A nanobody against a bacterial phytanoyl-CoA dioxygenase

The starting design was a nanobody (VHH) with this sequence: QVQLVESGGGLVQAGGSLRLSCAVSGRIPGFNPRGWFRQAPGKEREFVAGIQMSNGNTYVADSAKGRFTISRDNAKNSVYLQMDSLKPEDTALYYCAAEDFDVPFISGFAAEFDYWGQGTQVTVSS

Its target was a bacterial phytanoyl-CoA dioxygenase: MFRYTSLSDNEIHFYQAEGYLYLSGILSADTAATLRREVIDIMVALGVSTHQLANAQDTSDKLRQTSKYLRNSLVDQLVNHATLKALAGQLMGGPSTMHSPFTAVKSGGGGGEFHFHQDNQYTQFDGPGINFWFALNEMTPENGCLRIAPRTHLQGTYEGVSSGDDDHHLTLSVAPEAFLPIRMMPGDCVAFTRLTVHGSGPNNTHEPRAAYAIQFHRDDVRATWDGQPPRLLLDHPRIPDKRPVDKIAP

The predicted pose of the binder on its target:
Amino acid sequence: MFRYTSLSDNEIHFYQAEGYLYLSGILSADTAATLRREVIDIMVALGVSTHQLANAQDTSDKLRQTSKYLRNSLVDQLVNHATLKALAGQLMGGPSTMHSPFTAVKSGGGGGEFHFHQDNQYTQFDGPGINFWFALNEMTPENGCLRIAPRTHLQGTYEGVSSGDDDHHLTLSVAPEAFLPIRMMPGDCVAFTRLTVHGSGPNNTHEPRAAYAIQFHRDDVRATWDGQPPRLLLDHPRIPDKRPVDKIAP
Amino acid sequence: QVQLVESGGGLVQAGGSLRLSCAVSGRIPGFNPRGWFRQAPGKEREFVAGIQMSNGNTYVADSAKGRFTISRDNAKNSVYLQMDSLKPEDTALYYCAAEDFDVPFISGFAAEFDYWGQGTQVTVSS
Repeated sequence: MFRYTSLSDNEIHFYQAEGYLYLSGILSADTAATLRREVIDIMVALGVSTHQLANAQDTSDKLRQTSKYLRNSLVDQLVNHATLKALAGQLMGGPSTMHSPFTAVKSGGGGGEFHFHQDNQYTQFDGPGINFWFALNEMTPENGCLRIAPRTHLQGTYEGVSSGDDDHHLTLSVAPEAFLPIRMMPGDCVAFTRLTVHGSGPNNTHEPRAAYAIQFHRDDVRATWDGQPPRLLLDHPRIPDKRPVDKIAP
Repeated sequence: QVQLVESGGGLVQAGGSLRLSCAVSGRIPGFNPRGWFRQAPGKEREFVAGIQMSNGNTYVADSAKGRFTISRDNAKNSVYLQMDSLKPEDTALYYCAAEDFDVPFISGFAAEFDYWGQGTQVTVSS
């Protein structure tokens, strides 16, 4: 599945310094095409029509995220792959555990701008987490590629505000001064930290744009939620225990 | 075991108000996004409003903007839907939903949520 299985010291240092790492061709184009078909089939099985995928209708319909995937699917193999766990361990400096796999499908017709945010704004981790963001499409500014602000992971979690009526997420109270649109080919991956400021523009094409995101945490990380004291994430196994499924239905 | 229990539904005249409540029992770490969905007879389930429990960020569907407000009480592990200026087309079974999904709550996509209550009926007479 993976075209390479380890990272150089230079790649690890770049990730630490810049807050992201571009993993060119880590999956083959054929693997990415199969994953894309599986992801679109998940959307259809969940009742999202091909028309809705091509034409955003409502702000709430513009971006599709689900952690559901079929048992023995290629998505199942990707999410549970030992290579991905090992790469997470290299980048985070220790044993690491997957906690959140999900689709990231933007509808065409102006779907789903994500304003700049940090993942740590949603659930506060006291240590490293990583997002492996796999391109299942060619990614361009026109179809809503990732935008990453390098070196923004160095100052902790920034204050977030509501982004307004048309968005479903927190956004930074102050936009980053500079960012990089990340152009990608199918089978490329970009890895980034929970503190890396990132977003994406709308999908102005006539086709859905598909990505798959897989998040890991280092095994010593604690999280804070619901006003409770920080808790070890390993003591609270969640989403992976409910996946894979034998059937996808609405 | 996790249970979501909705309350506060009922019969109300058009132009009136209701406040729905959803309490979550059981322990689910990172039980962060919560949402309200509704389903009228013969229609597909639709998103109404959502909230991030960790930071209070909210989203309201276009059909409910300006009329409905979602809020939270983290100490009670509860969310509320304040529904004002109710219309007959708001008549539906209202469901509370939750998920441990450590990403931004970025859509009203019902499949994002695996935990659902049994629903509370809202009926708006003309």

Numbering is sequential along each chain, without an antibody scheme. All structures and outcomes here were computed from a model, so they are plausible predictions that remain unmeasured.

The binder sat mainly on its CDR3, with Phe101 and Val103 against target Phe102, and Phe109 against target Leu46, Val48 and Arg64. Acidic residues in that loop paired with target Arg194, Arg238, Lys242 and Arg243. CDR2 lay along target Tyr122 and His168 to Leu170, while CDR1 touched target His236. Each trial was built on and compared with the baseline, the best design up to that point.

Trial 1, N57D+D114F, was predicted to be harmful. Binder Asn57 had hydrogen-bonded to target Ser162 and the His169 backbone, and binder Asp114 had formed salt bridges with target Lys242 and Arg243. The variant could not be placed reliably. Phenylalanine cannot make those bridges, which may have contributed.

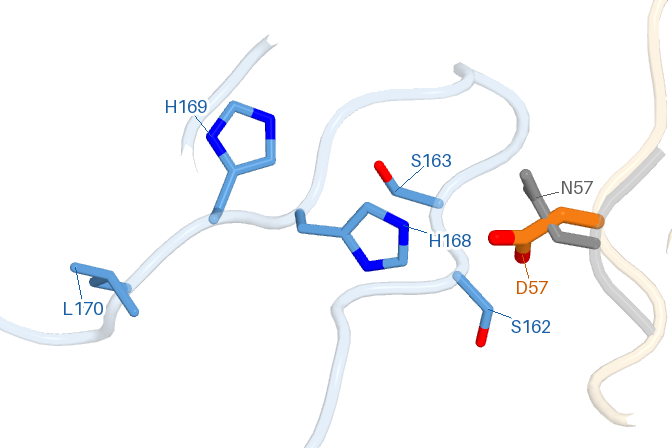
N57D is shown near target Ser162, His169 and Leu170, with the old side chain gray, the new one orange and target residues blue. These views use one predicted model apiece and draw its polar contacts as dashes; the text goes by what most predictions agree on, which may be fewer bonds.

Trial 2, V103T+A111L, was expected to hurt badly. Binder Val103 had rested on target Phe102, and binder Ala111 on target Leu46. No dependable arrangement emerged afterwards, so a hydroxyl in a nonpolar contact and crowding by leucine remained only possible causes.

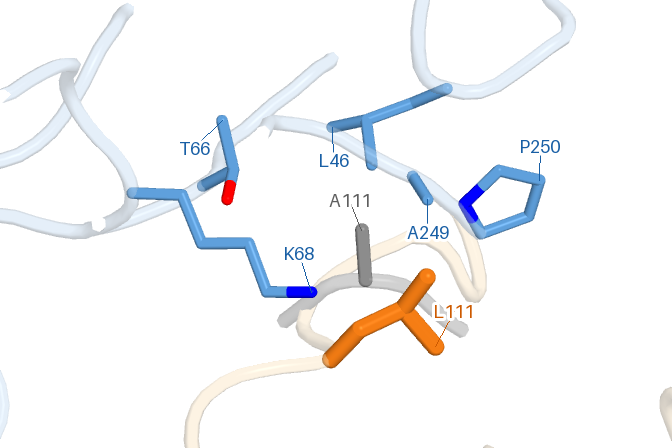
A111L is shown near target Leu46, Thr66 and Lys68.

Trial 3, P29Y+I106D, was predicted to be very harmful. Binder Pro29 had leaned on target His236, and the backbone of binder Ile106 had hydrogen-bonded to target His168. The new binding geometry was uncertain. Losing proline's rigidity or exchanging a hydrophobic side chain for a charge could have unsettled the loops.

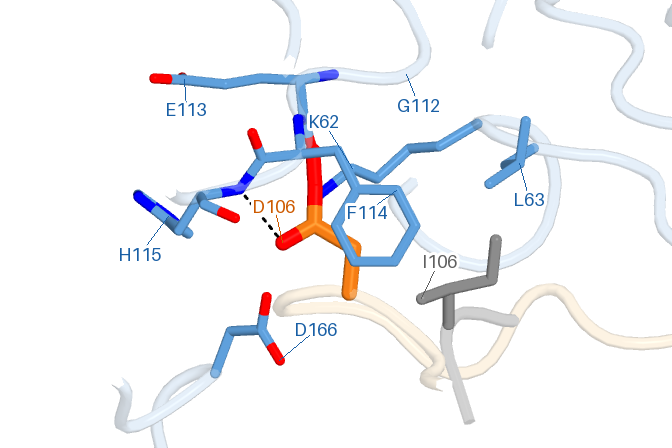
I106D is shown near target Lys62, Leu63 and Asp166.

Trial 4, P104N+F109S, was expected to hurt. Binder Pro104 had lain against target His117 and Tyr122, while binder Phe109 covered the target's Leu46 patch. The model found no convincing placement, perhaps because both replacements put polar groups where nonpolar rings had packed.

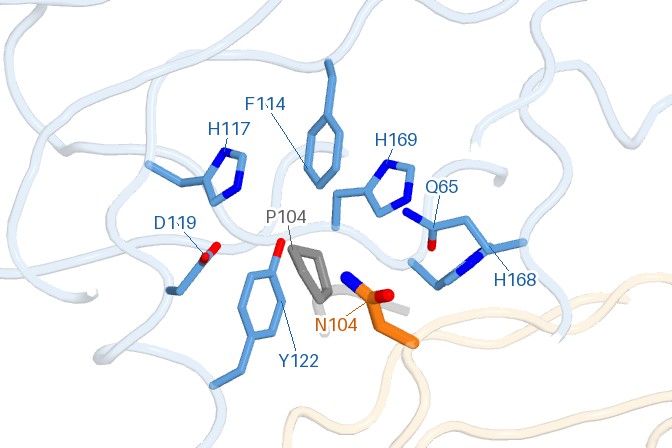
P104N is shown near target His117 and Tyr122.

Trial 5, F31P+G108T, was predicted to be very helpful and became the baseline. Binder Phe31 had only grazed target Trp225, whereas proline settled against it, a pairing that suits an aromatic face. Binder Thr108, like the glycine before it, hardly reached target Ser60. The whole binder shifted: its Pro104 and Phe105 now met target Phe102, and its Ser107 hydrogen-bonded to the backbone of target Gln65. Losses included the salt bridge from binder Asp102 to target Arg194. The benefit plausibly came from this reseating, but neither replacement could be credited alone.

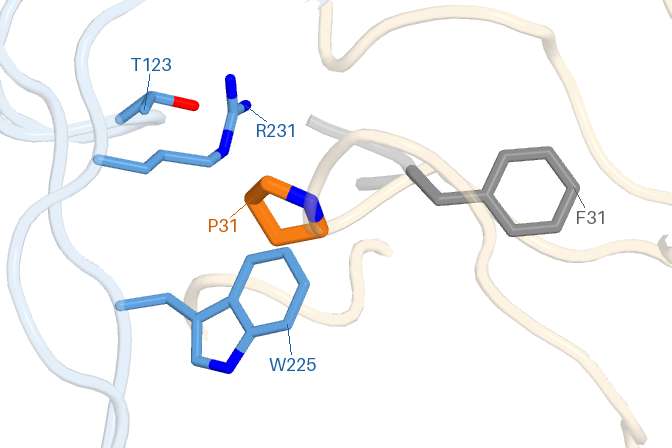
F31P is shown near target Thr123, Trp225 and Arg231.

Trial 6, D100L+F109L, was predicted to be harmful. Binder position 100 traded a salt bridge with target Arg238 for packing against target Lys242. Binder Phe109 had spanned target Met43, Leu46, Val48, Arg64 and Gln65, but leucine only brushed that patch, suggesting it was too small. Binder Tyr59 and Asp62 also lost contacts.

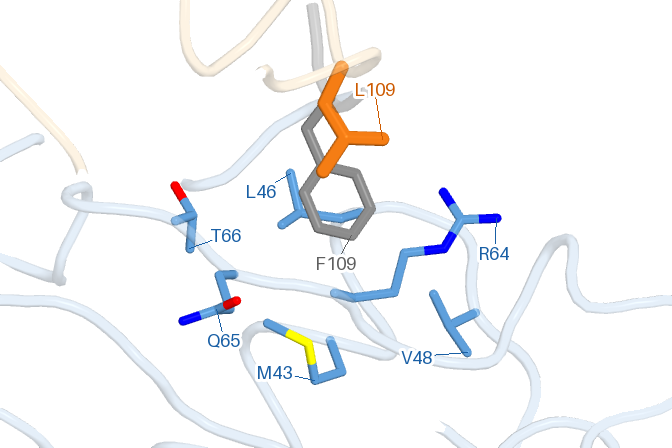
F109L is shown near target Leu46, Val48 and Gln65.

Trial 7, P31F+F109L, was expected to hurt. The restored binder Phe31 kept proline's contact with target Trp225 and added target Gln228 and Arg231. Binder Leu109, however, retained only target Met43, and binder Asp102 lost its hydrogen bond to target Thr123. Wider CDR1 contact apparently did not offset the CDR3 losses.

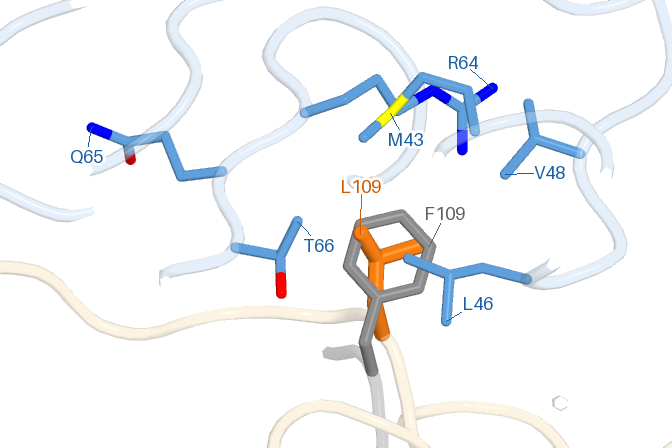
F109L is shown near target Met43, Leu46 and Val48.

Trial 8, N57R+F109L, was predicted to be harmful. Binder Asn57 had bonded to target Ser162 and touched target Leu170, whereas arginine lay against target His168. Binder Leu109 held only target Arg64. Leucine had now covered this patch poorly alongside three different replacements, pointing to a need for the broader ring.

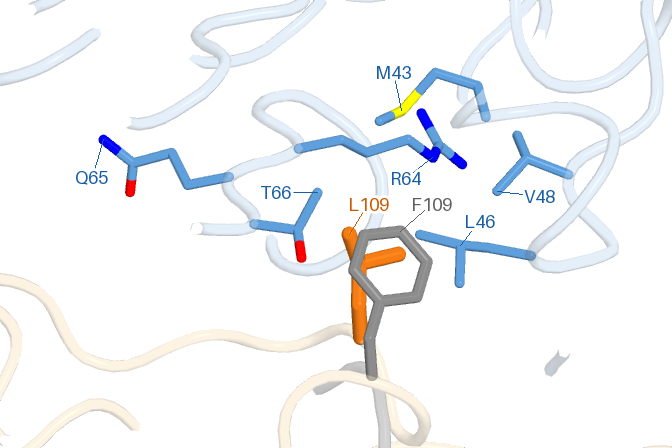
F109L is shown near target Leu46, Arg64 and Gln65.

Trial 9, G30T+S54G, was expected to help, and both replacements joined the baseline. Binder Thr30 packed against target Trp225, which glycine had scarcely reached. Binder Ser54 had hydrogen-bonded to the backbone of target Tyr122, while Gly54 made a backbone-to-backbone bond with target Asp226. Threonine probably supplied useful surface and glycine a closer approach, though their effects were not separated. The backbone of binder Asp102 also gained a bond to target Arg238, and binder Pro104 reached target Ser100.

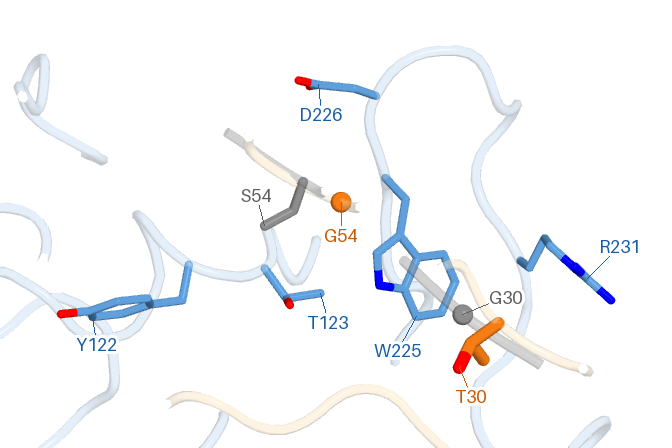
S54G and G30T are shown near target Tyr122, Trp225 and Asp226.

Trial 10, N57D+I106F, was expected to hurt. Binder Asn57 by now bonded to the backbone of target His168 and touched target Leu170; aspartate instead rested on target His169. Its side chain lacks asparagine's hydrogen-bond donor, which may have mattered. Binder position 106 made only glancing contact before and after.

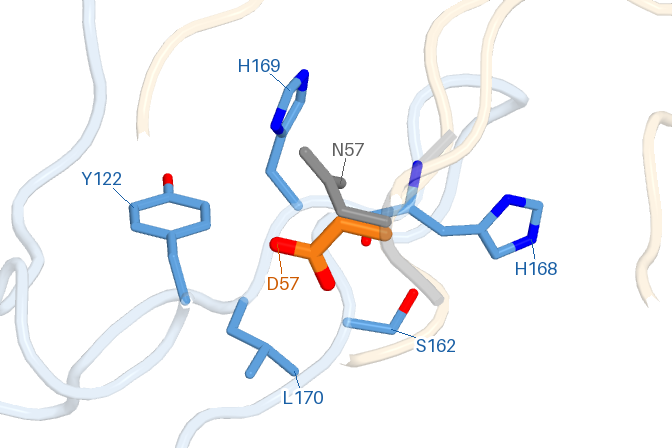
N57D is shown near target His168, His169 and Leu170.

Trial 11, N55L+F109D, was predicted to be very harmful. Binder Asn55 had packed against target Tyr122 and bonded to its backbone, and binder Phe109 had covered the Leu46 patch of the target. No trustworthy complex resulted. Removing the amide and putting a charge against a largely hydrophobic surface were both plausible costs.

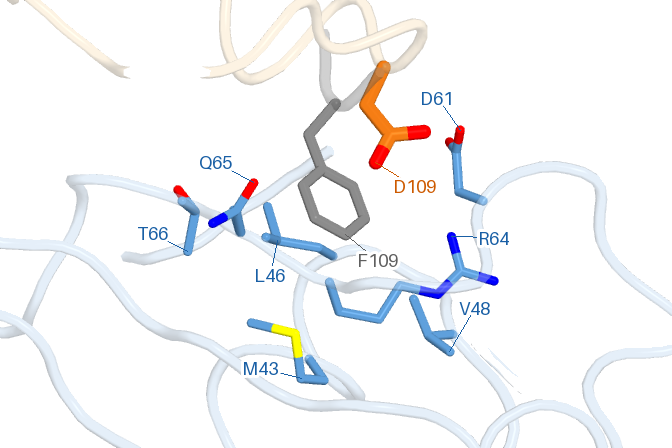
F109D is shown near target Met43, Leu46 and Arg64.

Trial 12, G54S+F105K, was expected to hurt considerably. Restoring binder Ser54 removed the backbone bond to target Asp226. Binder Phe105 had lain across target Gln65, Thr66, Ser67 and Phe102, whereas lysine kept Gln65 and hydrogen-bonded to target His168 and the Leu63 backbone. Those polar bonds seemed a poor exchange for aromatic packing.

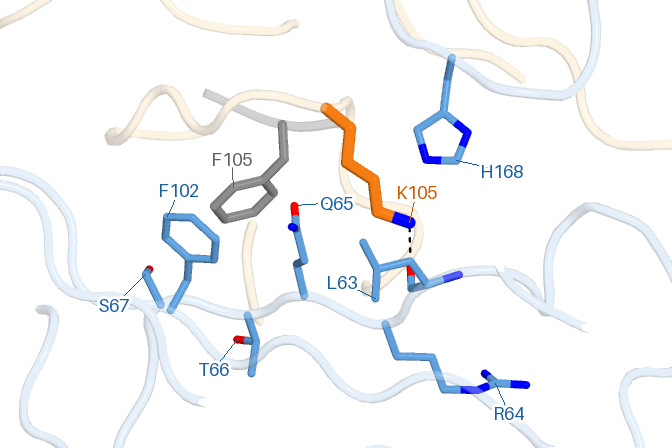
F105K is shown near target Leu63, Phe102 and His168.

Trial 13, D100Y+F105W, was predicted to be harmful. Binder Tyr100 spread along target Ile239 to Arg243 but gave up aspartate's salt bridge with target Lys242. Binder Trp105 kept the phenylalanine's partners except target Ser67. The added bulk may not have repaid the lost charge pair.

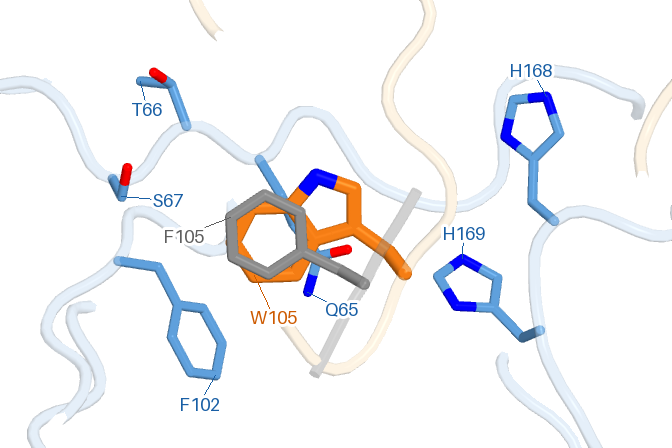
F105W is shown near target Gln65, Ser67 and Phe102.

Trial 14, F105W+F109Y, was predicted to be very harmful. Here binder Trp105 kept all its predecessor's partners. Binder Tyr109 stayed on target Leu46 and Val48 and hydrogen-bonded to target Arg64, but stopped packing against target Met43, Arg64 and Gln65. Accommodating the hydroxyl may have displaced the ring, although tryptophan could have shared the blame.

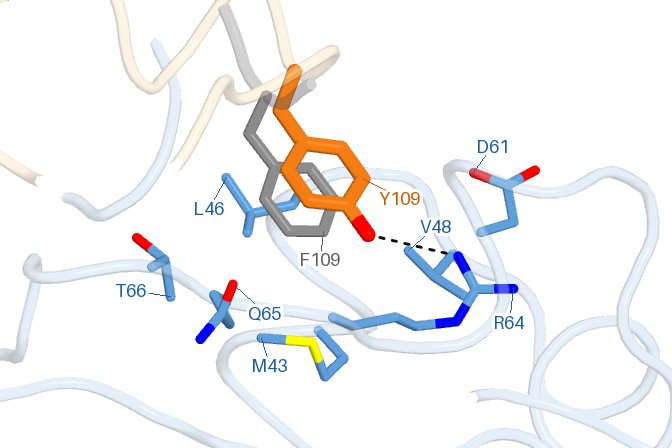
F109Y is shown near target Met43, Leu46 and Arg64.

Trial 15, N57S+P104A, was expected to hurt. Binder Ser57 still touched target Leu170 but lacked the bond to the target's His168 backbone. Binder Ala104 merely skimmed target Ser100 and Phe102, where proline had packed, and binder Asp102 lost bonds to target Trp225 and Arg238. Both smaller side chains seemed to fall short of their partners.

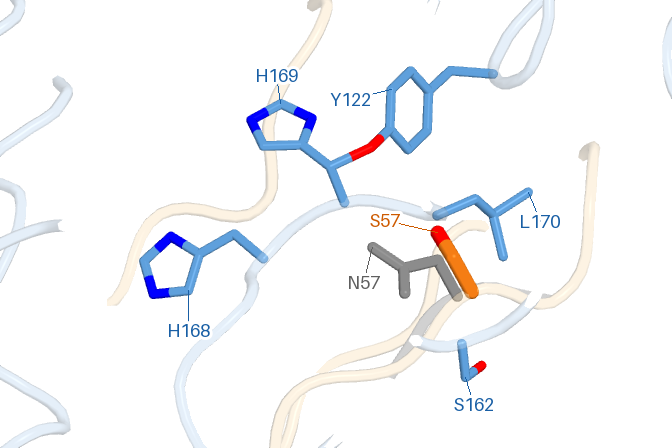
N57S is shown near target His168 and Leu170.

Trial 16, P31L+D114E, was predicted to be harmful. Binder Pro31 had sat on target Trp225 and Gln228, while leucine found no lasting contact. Binder Glu114 touched target Ile239 and Lys242 but lost aspartate's salt bridge with target Lys68, suggesting that length mattered as well as charge. CDR2 also lost its bonds to the backbones of target Asp226 and Tyr122.

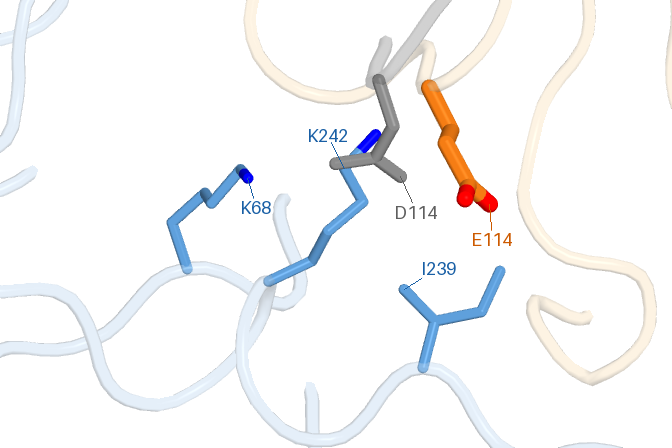
D114E is shown near target Lys68, Ile239 and Lys242.

Trial 17, T30G+F109H, was expected to hurt badly. Binder Gly30 largely withdrew from target Trp225, and binder His109 kept only target Leu46 from the phenylalanine's patch. The binder shifted, losing the bond to target Asp226 and the salt bridge with target Lys242. A missing side chain and a more polar ring may have loosened both loops together.

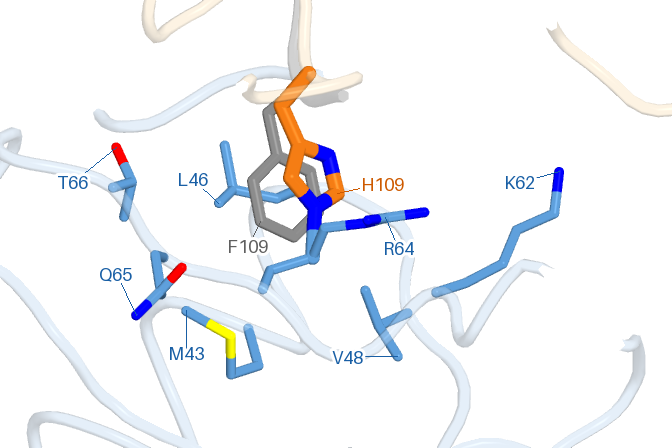
F109H is shown near target Met43, Leu46 and Val48.

The best design was the baseline from trial 9, carrying G30T+F31P+S54G+G108T. Together these replacements were predicted to be very helpful relative to the start, and the interface was modelled with confidence. Its sequence was: QVQLVESGGGLVQAGGSLRLSCAVSGRIPTPNPRGWFRQAPGKEREFVAGIQMGNGNTYVADSAKGRFTISRDNAKNSVYLQMDSLKPEDTALYYCAAEDFDVPFISTFAAEFDYWGQGTQVTVSS

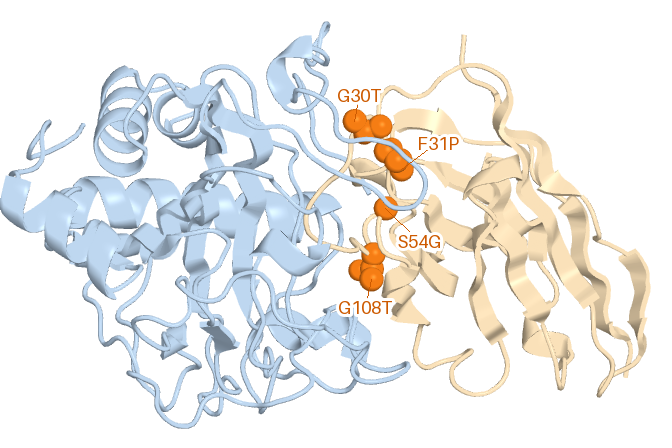
The whole final complex is shown with the target pale blue, the binder pale orange and side chains that differ from the start as orange spheres.

The predictions favored a nonpolar CDR3 core: binder Phe109 across target Met43, Leu46, Val48, Arg64 and Gln65, and binder Pro104 and Phe105 on target Phe102. They also favored compact binder residues, Thr30 and Pro31, on target Trp225. In CDR2 they favored Gly54 beside target Asp226, with the binder's Asn55 and Asn57 bonding to the backbones of target Tyr122 and His168. Around this core, binder Asp100 and Asp114 paired with target Lys242 and Lys68, and binder Asp102 bonded to target Thr123 and Trp225. Binder Thr108 was retained, although its contacts explained no benefit.

Because replacements always came in pairs, these preferences for single positions were inferences. The predictions most consistently favored keeping binder Phe109, since every design with a smaller, more polar or charged residue there fared worse. They also favored avoiding lysine or tryptophan at binder position 105, the loss of the binder's prolines at 31 and 104, and changes to its Asn57 or its salt-bridging aspartates.